Biochemist: The target is a bacterial DUF6922 domain-containing protein: MEQSDNMVSNFIEKFSPHLFWDTDRSKLDWTKHRSYIVERVLEYGLFSDWQLLRSRLSVTEIAKLAKQFRQLDTKTLAFISAISNTPKEEFRCYNTKQSNQPHWNF

The starting binder is a nanobody: QVQLVESGGGLVQPGGSLRLSCAASRSLSDFNVMGWYRQAPGKERESVASHLRGGGTYYADSVKGRFTISRDNAKNTVYLQMNSLKPEDTAVYYCTTNEVLARDISWGQGTQVTVSS

Predicted complex (target, then binder):
Amino acid sequence: MEQSDNMVSNFIEKFSPHLFWDTDRSKLDWTKHRSYIVERVLEYGLFSDWQLLRSRLSVTEIAKLAKQFRQLDTKTLAFISAISNTPKEEFRCYNTKQSNQPHWNF
Amino acid sequence: QVQLVESGGGLVQPGGSLRLSCAASRSLSDFNVMGWYRQAPGKERESVASHLRGGGTYYADSVKGRFTISRDNAKNTVYLQMNSLKPEDTAVYYCTTNEVLARDISWGQGTQVTVSS
Repeated sequence: MEQSDNMVSNFIEKFSPHLFWDTDRSKLDWTKHRSYIVERVLEYGLFSDWQLLRSRLSVTEIAKLAKQFRQLDTKTLAFISAISNTPKEEFRCYNTKQSNQPHWNF
Repeated sequence: QVQLVESGGGLVQPGGSLRLSCAASRSLSDFNVMGWYRQAPGKERESVASHLRGGGTYYADSVKGRFTISRDNAKNTVYLQMNSLKPEDTAVYYCTTNEVLARDISWGQGTQVTVSS
């Protein structure tokens, strides 16, 4: 028919293959695995991978997902914080890093 | 900027082995992805293997089980061990690196690998 189909698996195939070294790319579903894909692009992606992500998600939506990640590299956190205008303190991974600084008694 | 210098290419018979080395001018800890691409005559460059910060490794299906990527942080060097080489592996092999969301991959000048009877 004339309806454009949702080529979710086709869309995922456009990302750099090294992003998904630990899973079968053909089994990834954009809706189901969105947070995983966002994390991989933020940690290991090229700018072209970011552009693909941005074709489906706003910066605000990406930041909302990234706030929940347990761990992000320091450079990654700085990037998403800056571009989304979201303070680093709102990100889960930042609060974990602050609690790990030497603030111990003794 | 990073400078990448490849070595270890050459002519080898089918079934043979080669080990490629790539010396980087900066600490490997600066990069999220380090890897190898190759380009055969008349084909586009393709990713062969990548070593990701945190220990993950990616391999193209055509080389899985035959190639192994590794690194030595103390020497700022990335290696590609290539075993059971086939004529189809004939290509220029490029060492590559990139930082978070780089616009461009950083490329070495390449080293020729020729697998021929």

How does it sit?

Structural biologist: All structures and outcomes here come from computational prediction, so real binding may differ. Numbering is sequential along each chain, not by an antibody scheme.

In CDR1, Asn32 hydrogen-bonds to the backbone of target Glu43, and Val33 rests against target His18 and Tyr44. In CDR2, Ser50, Leu52 and Tyr58 cover a patch formed by target Pro17, His18, Trp21 and Tyr44, while Arg53 makes a backbone hydrogen bond to target Tyr44 and a salt bridge with target Asp73. In CDR3, Leu101 nestles among target Val41, Gly45, Trp50 and Phe79; Asn98 and Ile105 meet target Leu46, and Arg103 meets target Phe47. This design is our initial reference, the running best on which each trial builds.

Biochemist: What do V100S and A102R do in CDR3?

Structural biologist: The predicted effect is positive, and both enter the reference. Val100 only grazes the target, and Ser100 makes no lasting contact. Ala102 brushes target Phe47, whereas the longer Arg102 lies against target Phe79. That reach may help, though this trial cannot separate the substitutions.

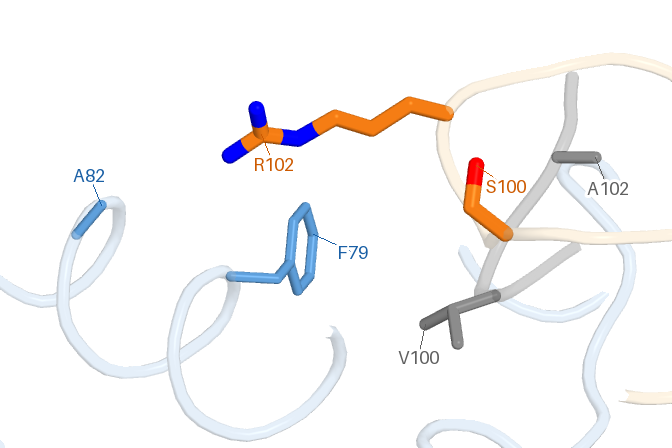
A102R and V100S near target Phe79 and Ala82, with the old binder overlaid on the new pose, old side chains gray, new ones orange and target residues blue. These views use one predicted model apiece and draw its polar contacts as dashes; the discussion ignores those that don't recur across predictions.

Biochemist: And S29T in CDR1 with Y58W in CDR2?

Structural biologist: That is a better predicted binder, so both are kept. Trp58 preserves tyrosine's packing on target Pro17 and His18, and its broader ring also reaches target Trp21. Thr29 skims target Lys75, where serine had no stable contact. The added aromatic packing is a plausible cause, but is not isolated.

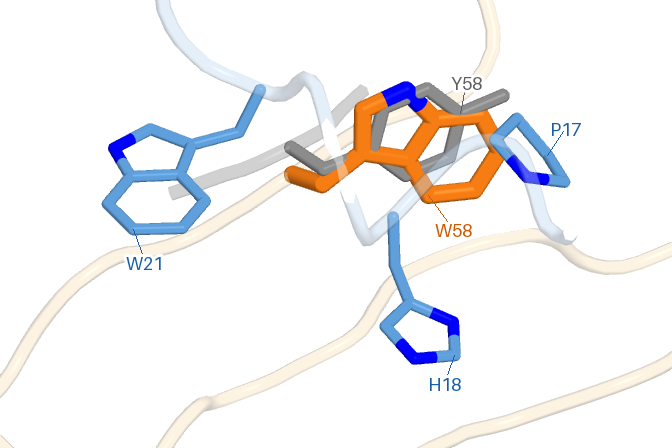
Y58W beside target Pro17, His18 and Trp21.

Biochemist: What about R102K, which conserves the charge?

Structural biologist: It is predicted to weaken binding greatly. Lys102 leaves target Phe79 and only grazes target Phe47, although binder Glu99 gains a salt bridge with target Lys75. Charge alone seems insufficient; arginine's flat guanidinium group may suit an aromatic surface better.

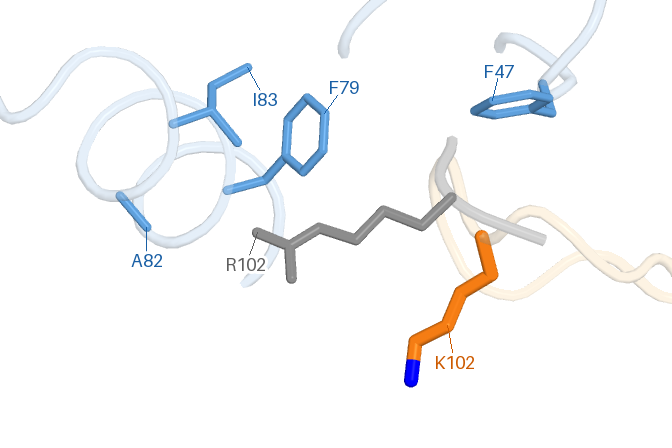
R102K with target Phe47, Phe79, Ala82 and Ile83.

Biochemist: How does N32D fare in CDR1?

Structural biologist: The predicted effect is strongly negative, and no reliable pose emerges. Asn32 hydrogen-bonds to the backbone of target Glu43. Aspartate has a similar shape, but lacks the amide donor and would bring negative charge near an acidic residue, either of which could matter.

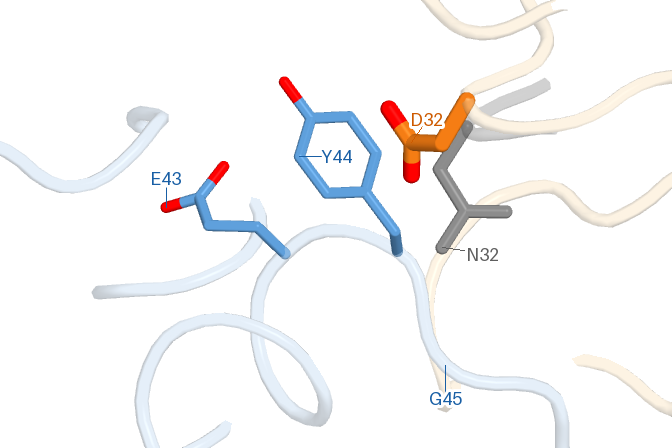
N32D by target Glu43, Tyr44 and Gly45.

Biochemist: Take S50H and W58R together, in CDR2.

Structural biologist: They give a much poorer predicted binder. His50 meets target His18, as serine does. Arg58 still lies on target His18 and Trp21, and replaces tryptophan's packing on target Pro17 with a hydrogen bond to its backbone. Crowding or the loss of a broad ring might be responsible; the contacts don't settle it.

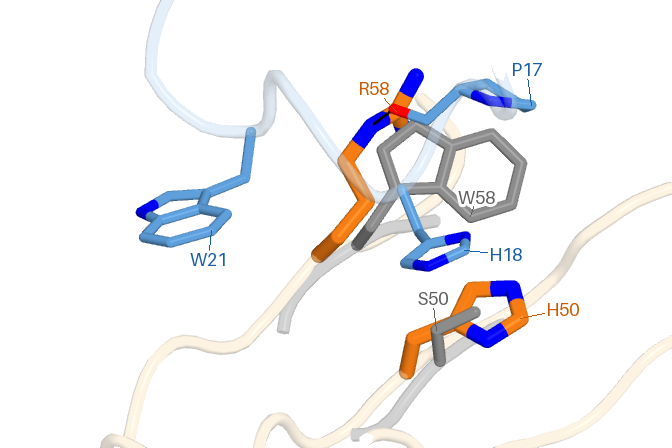
W58R and S50H with target Pro17, His18 and Trp21.

Biochemist: What happens with R102S?

Structural biologist: Predicted binding weakens sharply. Ser102 has no persistent contact in place of arginine's with target Phe79. Neighboring Leu101 also leaves target Leu42, Gly45 and Trp50 for target Lys75. Arg102 may therefore help seat the loop.

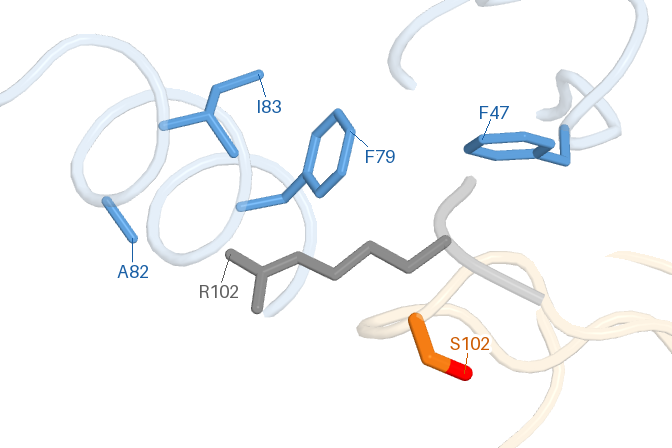
R102S with target Phe47, Phe79, Ala82 and Ile83.

Biochemist: And L52K in CDR2 with D104Y in CDR3?

Structural biologist: The predicted effect is very negative, and the binder cannot be placed with confidence. In the reference, Leu52 sits among target His18, Trp21 and Tyr44, while Asp104 just brushes target Phe47. Burying a charge among those rings could be costly, but Tyr104 may contribute too.

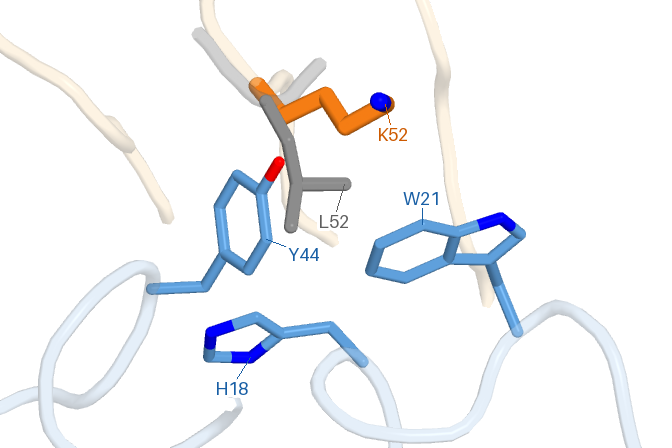
L52K near target His18, Trp21 and Tyr44.

Biochemist: What does L101W do in CDR3?

Structural biologist: The predicted effect is about neutral, so the reference stands. Trp101 retains leucine's contacts with target Leu42, Gly45, Trp50 and Phe79, reaches target Thr76 and Ile80, and hydrogen-bonds to target Thr76 and the backbones of Leu42 and Gly45. However, binder Arg53 loses target Asp73, and binder Val33 loses target Tyr44. Gains and losses may cancel.

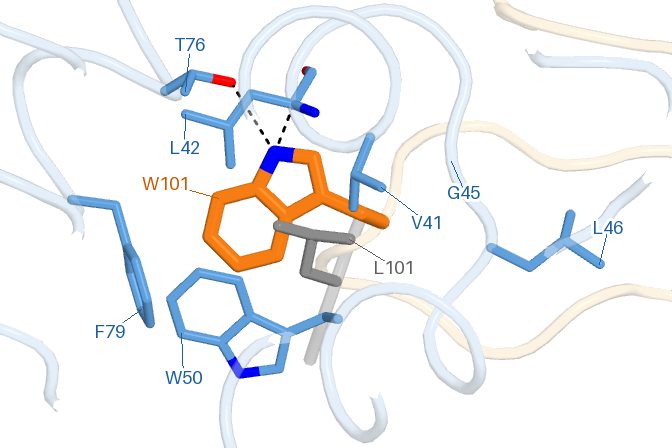
L101W among target Leu42, Gly45, Trp50, Thr76 and Phe79.

Biochemist: Back in CDR1, what about N32G?

Structural biologist: It makes a far poorer predicted binder. Gly32 only skims target Glu43 and Tyr44, without asparagine's hydrogen bond. Binder Arg53 also loses its backbone bond to target Tyr44. Alongside N32D, this suggests that the amide itself matters.

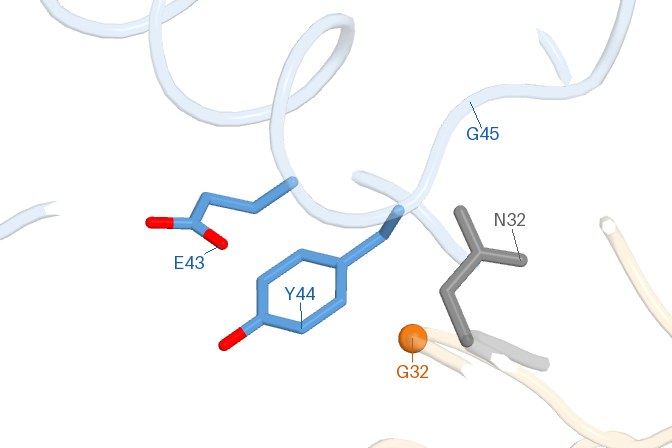
N32G by target Glu43, Tyr44 and Gly45.

Biochemist: How do L52M and G56L fare in CDR2?

Structural biologist: They are predicted to weaken binding considerably. Met52 keeps target His18 and Trp21 but loses leucine's contact with Tyr44. Leu56 presses on target Trp21, which glycine scarcely meets. The pose shifts, and binder Trp58 loses that same ring, so the added bulk may displace existing packing.

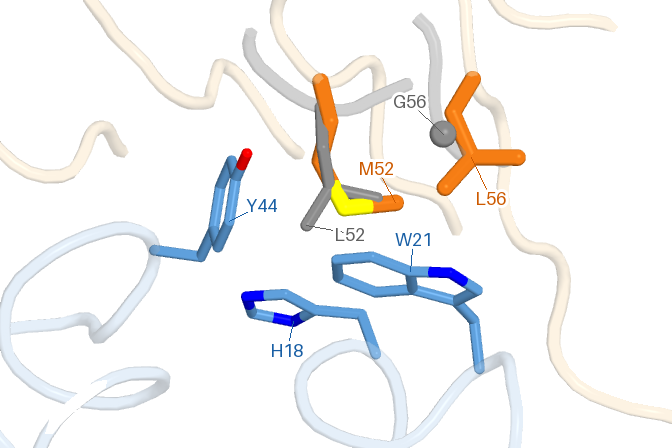
L52M and G56L with target His18, Trp21 and Tyr44.

Biochemist: And S50N with L52I, in the same loop?

Structural biologist: The predicted effect is strongly negative. Asn50 still meets target His18, and Ile52 keeps all of leucine's partners, so local contacts don't explain it. Farther away, binder Asn98 loses target Gly45 and Leu46, and binder Arg26 approaches the like charge of target Lys75. Small shape changes may spread across the interface.

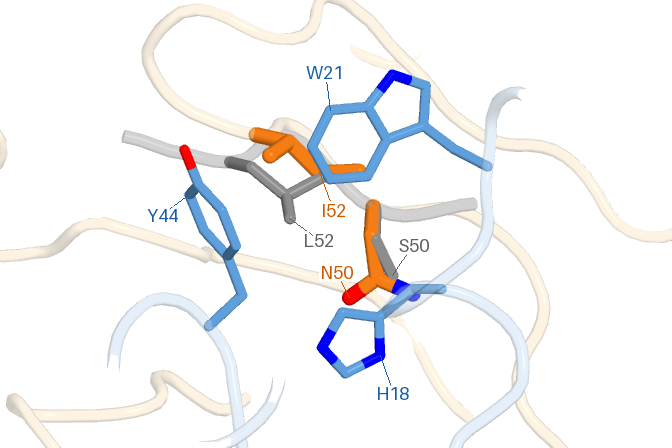
L52I and S50N with target His18, Trp21 and Tyr44.

Biochemist: What about L101F in CDR3?

Structural biologist: It is predicted to strengthen binding and joins the reference. Phe101 keeps leucine's contacts, adds target Thr76 and forms a backbone-to-backbone hydrogen bond with target Gly45. Binder Arg102 now also lies along target Lys75 and hydrogen-bonds to Thr76. As with tryptophan, binder Arg53 loses target Asp73 and binder Val33 loses target Tyr44, but the smaller ring may fit this largely hydrophobic pocket more comfortably.

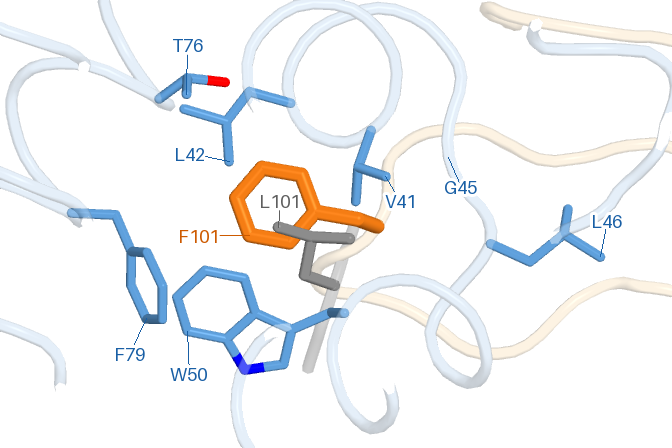
L101F among target Leu42, Gly45, Trp50, Thr76 and Phe79.

Biochemist: Suppose CDR3 takes S100T and F101I.

Structural biologist: That is a poorer predicted binder. Ile101 meets target Lys75 and Phe79 but gives up phenylalanine's contacts with Leu42, Gly45, Trp50 and Thr76. Thr100 leans on target Lys75, whereas serine grazes target Gly45, and binder Arg102 loses its hydrogen bond. These beta-branched side chains may seat the loop less deeply.

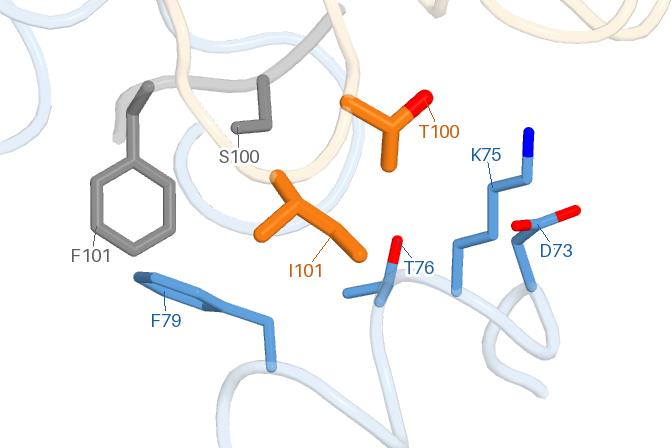
F101I and S100T near target Asp73, Lys75, Thr76 and Phe79, with the old binder overlaid on the new pose.

Biochemist: What does G56I do by itself in CDR2?

Structural biologist: Predicted binding becomes much weaker. Ile56 packs against target Trp21, which glycine only brushes, but binder Arg53 loses its backbone bond to target Tyr44, and binder Asn98 loses target Gly45 and Leu46. As in the trial containing Leu56, bulk here seems to cost contacts elsewhere.

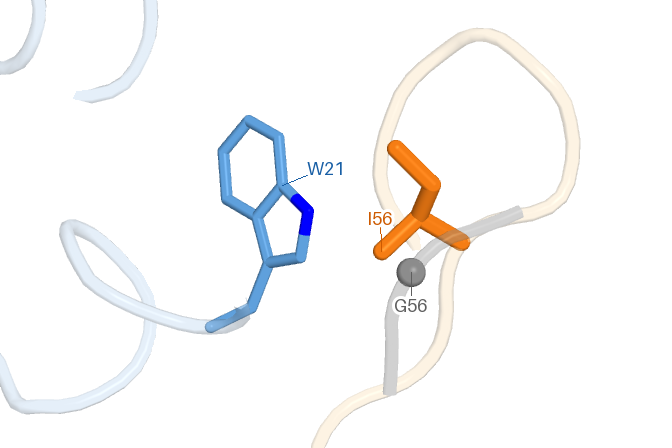
G56I beside target Trp21.

Biochemist: And S50P in CDR2 with R102K in CDR3?

Structural biologist: The predicted effect is heavily negative, with no trustworthy pose. In the reference, Ser50 meets target His18, and Arg102 engages target Lys75, Thr76 and Phe79. Lysine has already fared badly alone, and proline might additionally distort the strand leading into the loop.

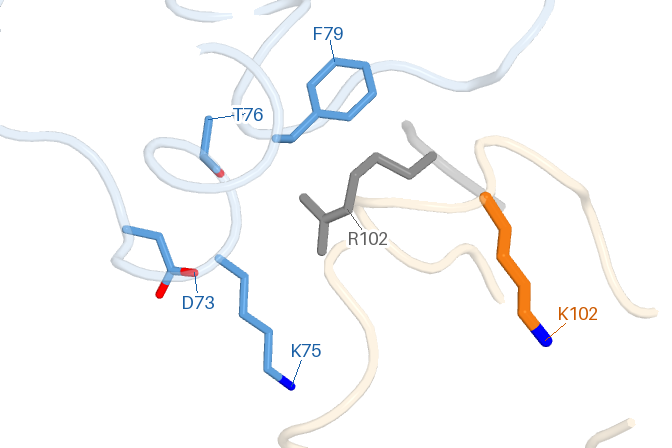
R102K near target Asp73, Lys75, Thr76 and Phe79.

Biochemist: How about L52H with D104Y?

Structural biologist: This is a far poorer predicted binder, again without a dependable pose. Polar histidine may suit the target's His18, Trp21 and Tyr44 less well than leucine. Yet this trial and the L52K trial both replace Asp104, at the edge of target Phe47, so D104Y could account for both results.

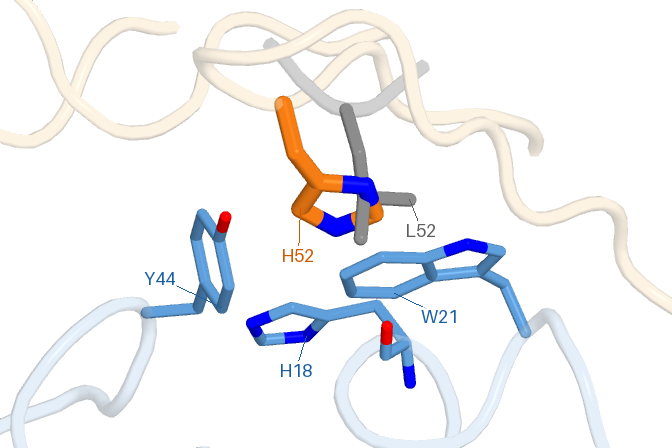
L52H near target His18, Trp21 and Tyr44.

Biochemist: What follows from N98Q and R102A in CDR3?

Structural biologist: They are predicted to weaken binding markedly. Gln98 preserves asparagine's hydrogen bond to the backbone of target Gly45 and its packing on Leu46. Ala102 abandons target Lys75, Thr76 and Phe79 for Phe47, and takes over binder Phe101's backbone bond to target Gly45. Losing arginine is the likelier cause, given the earlier single substitutions.

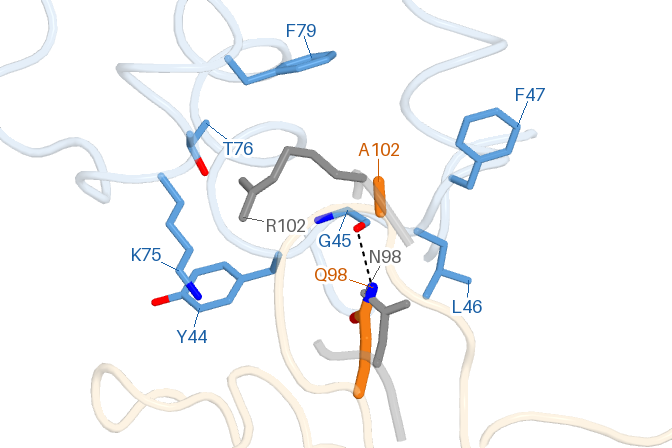
R102A and N98Q with target Gly45, Leu46, Phe47, Lys75, Thr76 and Phe79.

Biochemist: And R102K paired with R103I?

Structural biologist: The predicted effect is negative. Lys102 reaches target Phe79 this time, but lacks arginine's contact with target Lys75 and hydrogen bond to Thr76. Ile103, like Arg103, only skims target Phe47. Lysine again seems an incomplete stand-in.

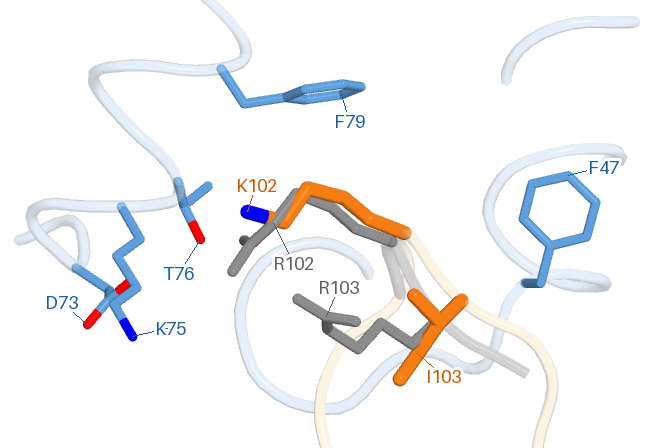
R102K and R103I near target Phe47, Lys75, Thr76 and Phe79.

Biochemist: What about V33L in CDR1 with F101V in CDR3?

Structural biologist: The pair gives a poorer predicted binder. Leu33 meets target His18, as valine does. Val101 touches target Val41, Gly45, Trp50 and Phe79, but loses phenylalanine's contacts with Leu42 and Thr76 and its backbone bond. Binder Arg102 lets go of target Lys75 and Thr76. Valine may underfill the pocket, though Leu33 could share responsibility.

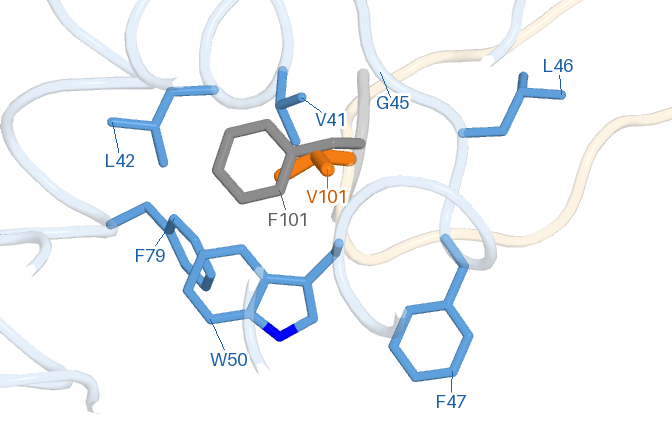
F101V among target Val41, Leu42, Gly45, Trp50 and Phe79.

Biochemist: Which design comes out best overall?

Structural biologist: The reference carrying S29T, Y58W, V100S, L101F and A102R. It is a far better predicted binder than the start, with a confidently modelled interface. Its sequence is: QVQLVESGGGLVQPGGSLRLSCAASRSLTDFNVMGWYRQAPGKERESVASHLRGGGTWYADSVKGRFTISRDNAKNTVYLQMNSLKPEDTAVYYCTTNESFRRDISWGQGTQVTVSS

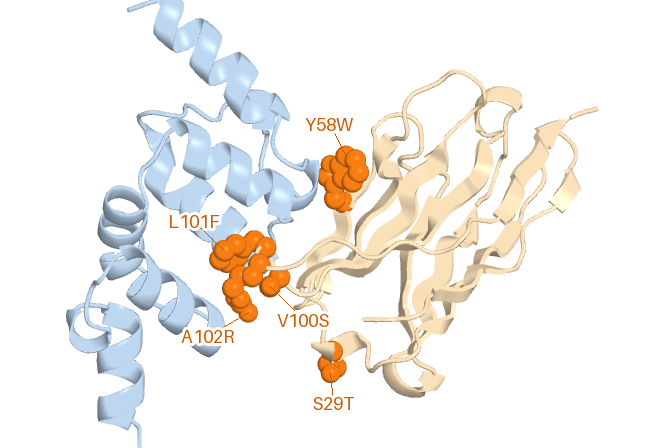
The whole final complex, with the target pale blue, the binder pale orange and side chains that differ from the start as orange spheres.

Biochemist: So what does this target want from a binder?

Structural biologist: In CDR3, the predictions favor phenylalanine at 101, in the pocket lined by target Leu42, Gly45, Trp50, Thr76 and Phe79, with arginine at 102 spanning target Lys75, Thr76 and Phe79. Binder Asn98 and Ile105 cover target Leu46 alongside. In CDR1, they favor asparagine at 32, bonded to the backbone of target Glu43.

Around target Pro17, His18, Trp21 and Tyr44, they favor tryptophan at binder position 58, leucine at 52 and a small serine at 50, though that evidence comes from paired substitutions. Position 56 fares best as glycine.

They disfavor lysine or small side chains at 102, aspartate or glycine at 32, and bulk at 56. Designs with beta-branched residues at 101, or charged or polar ones at 52, also fare worse, though never with those changes alone. Above all, the predictions favor new contacts that leave the backbone hydrogen bonds along target Glu43, Tyr44 and Gly45 intact.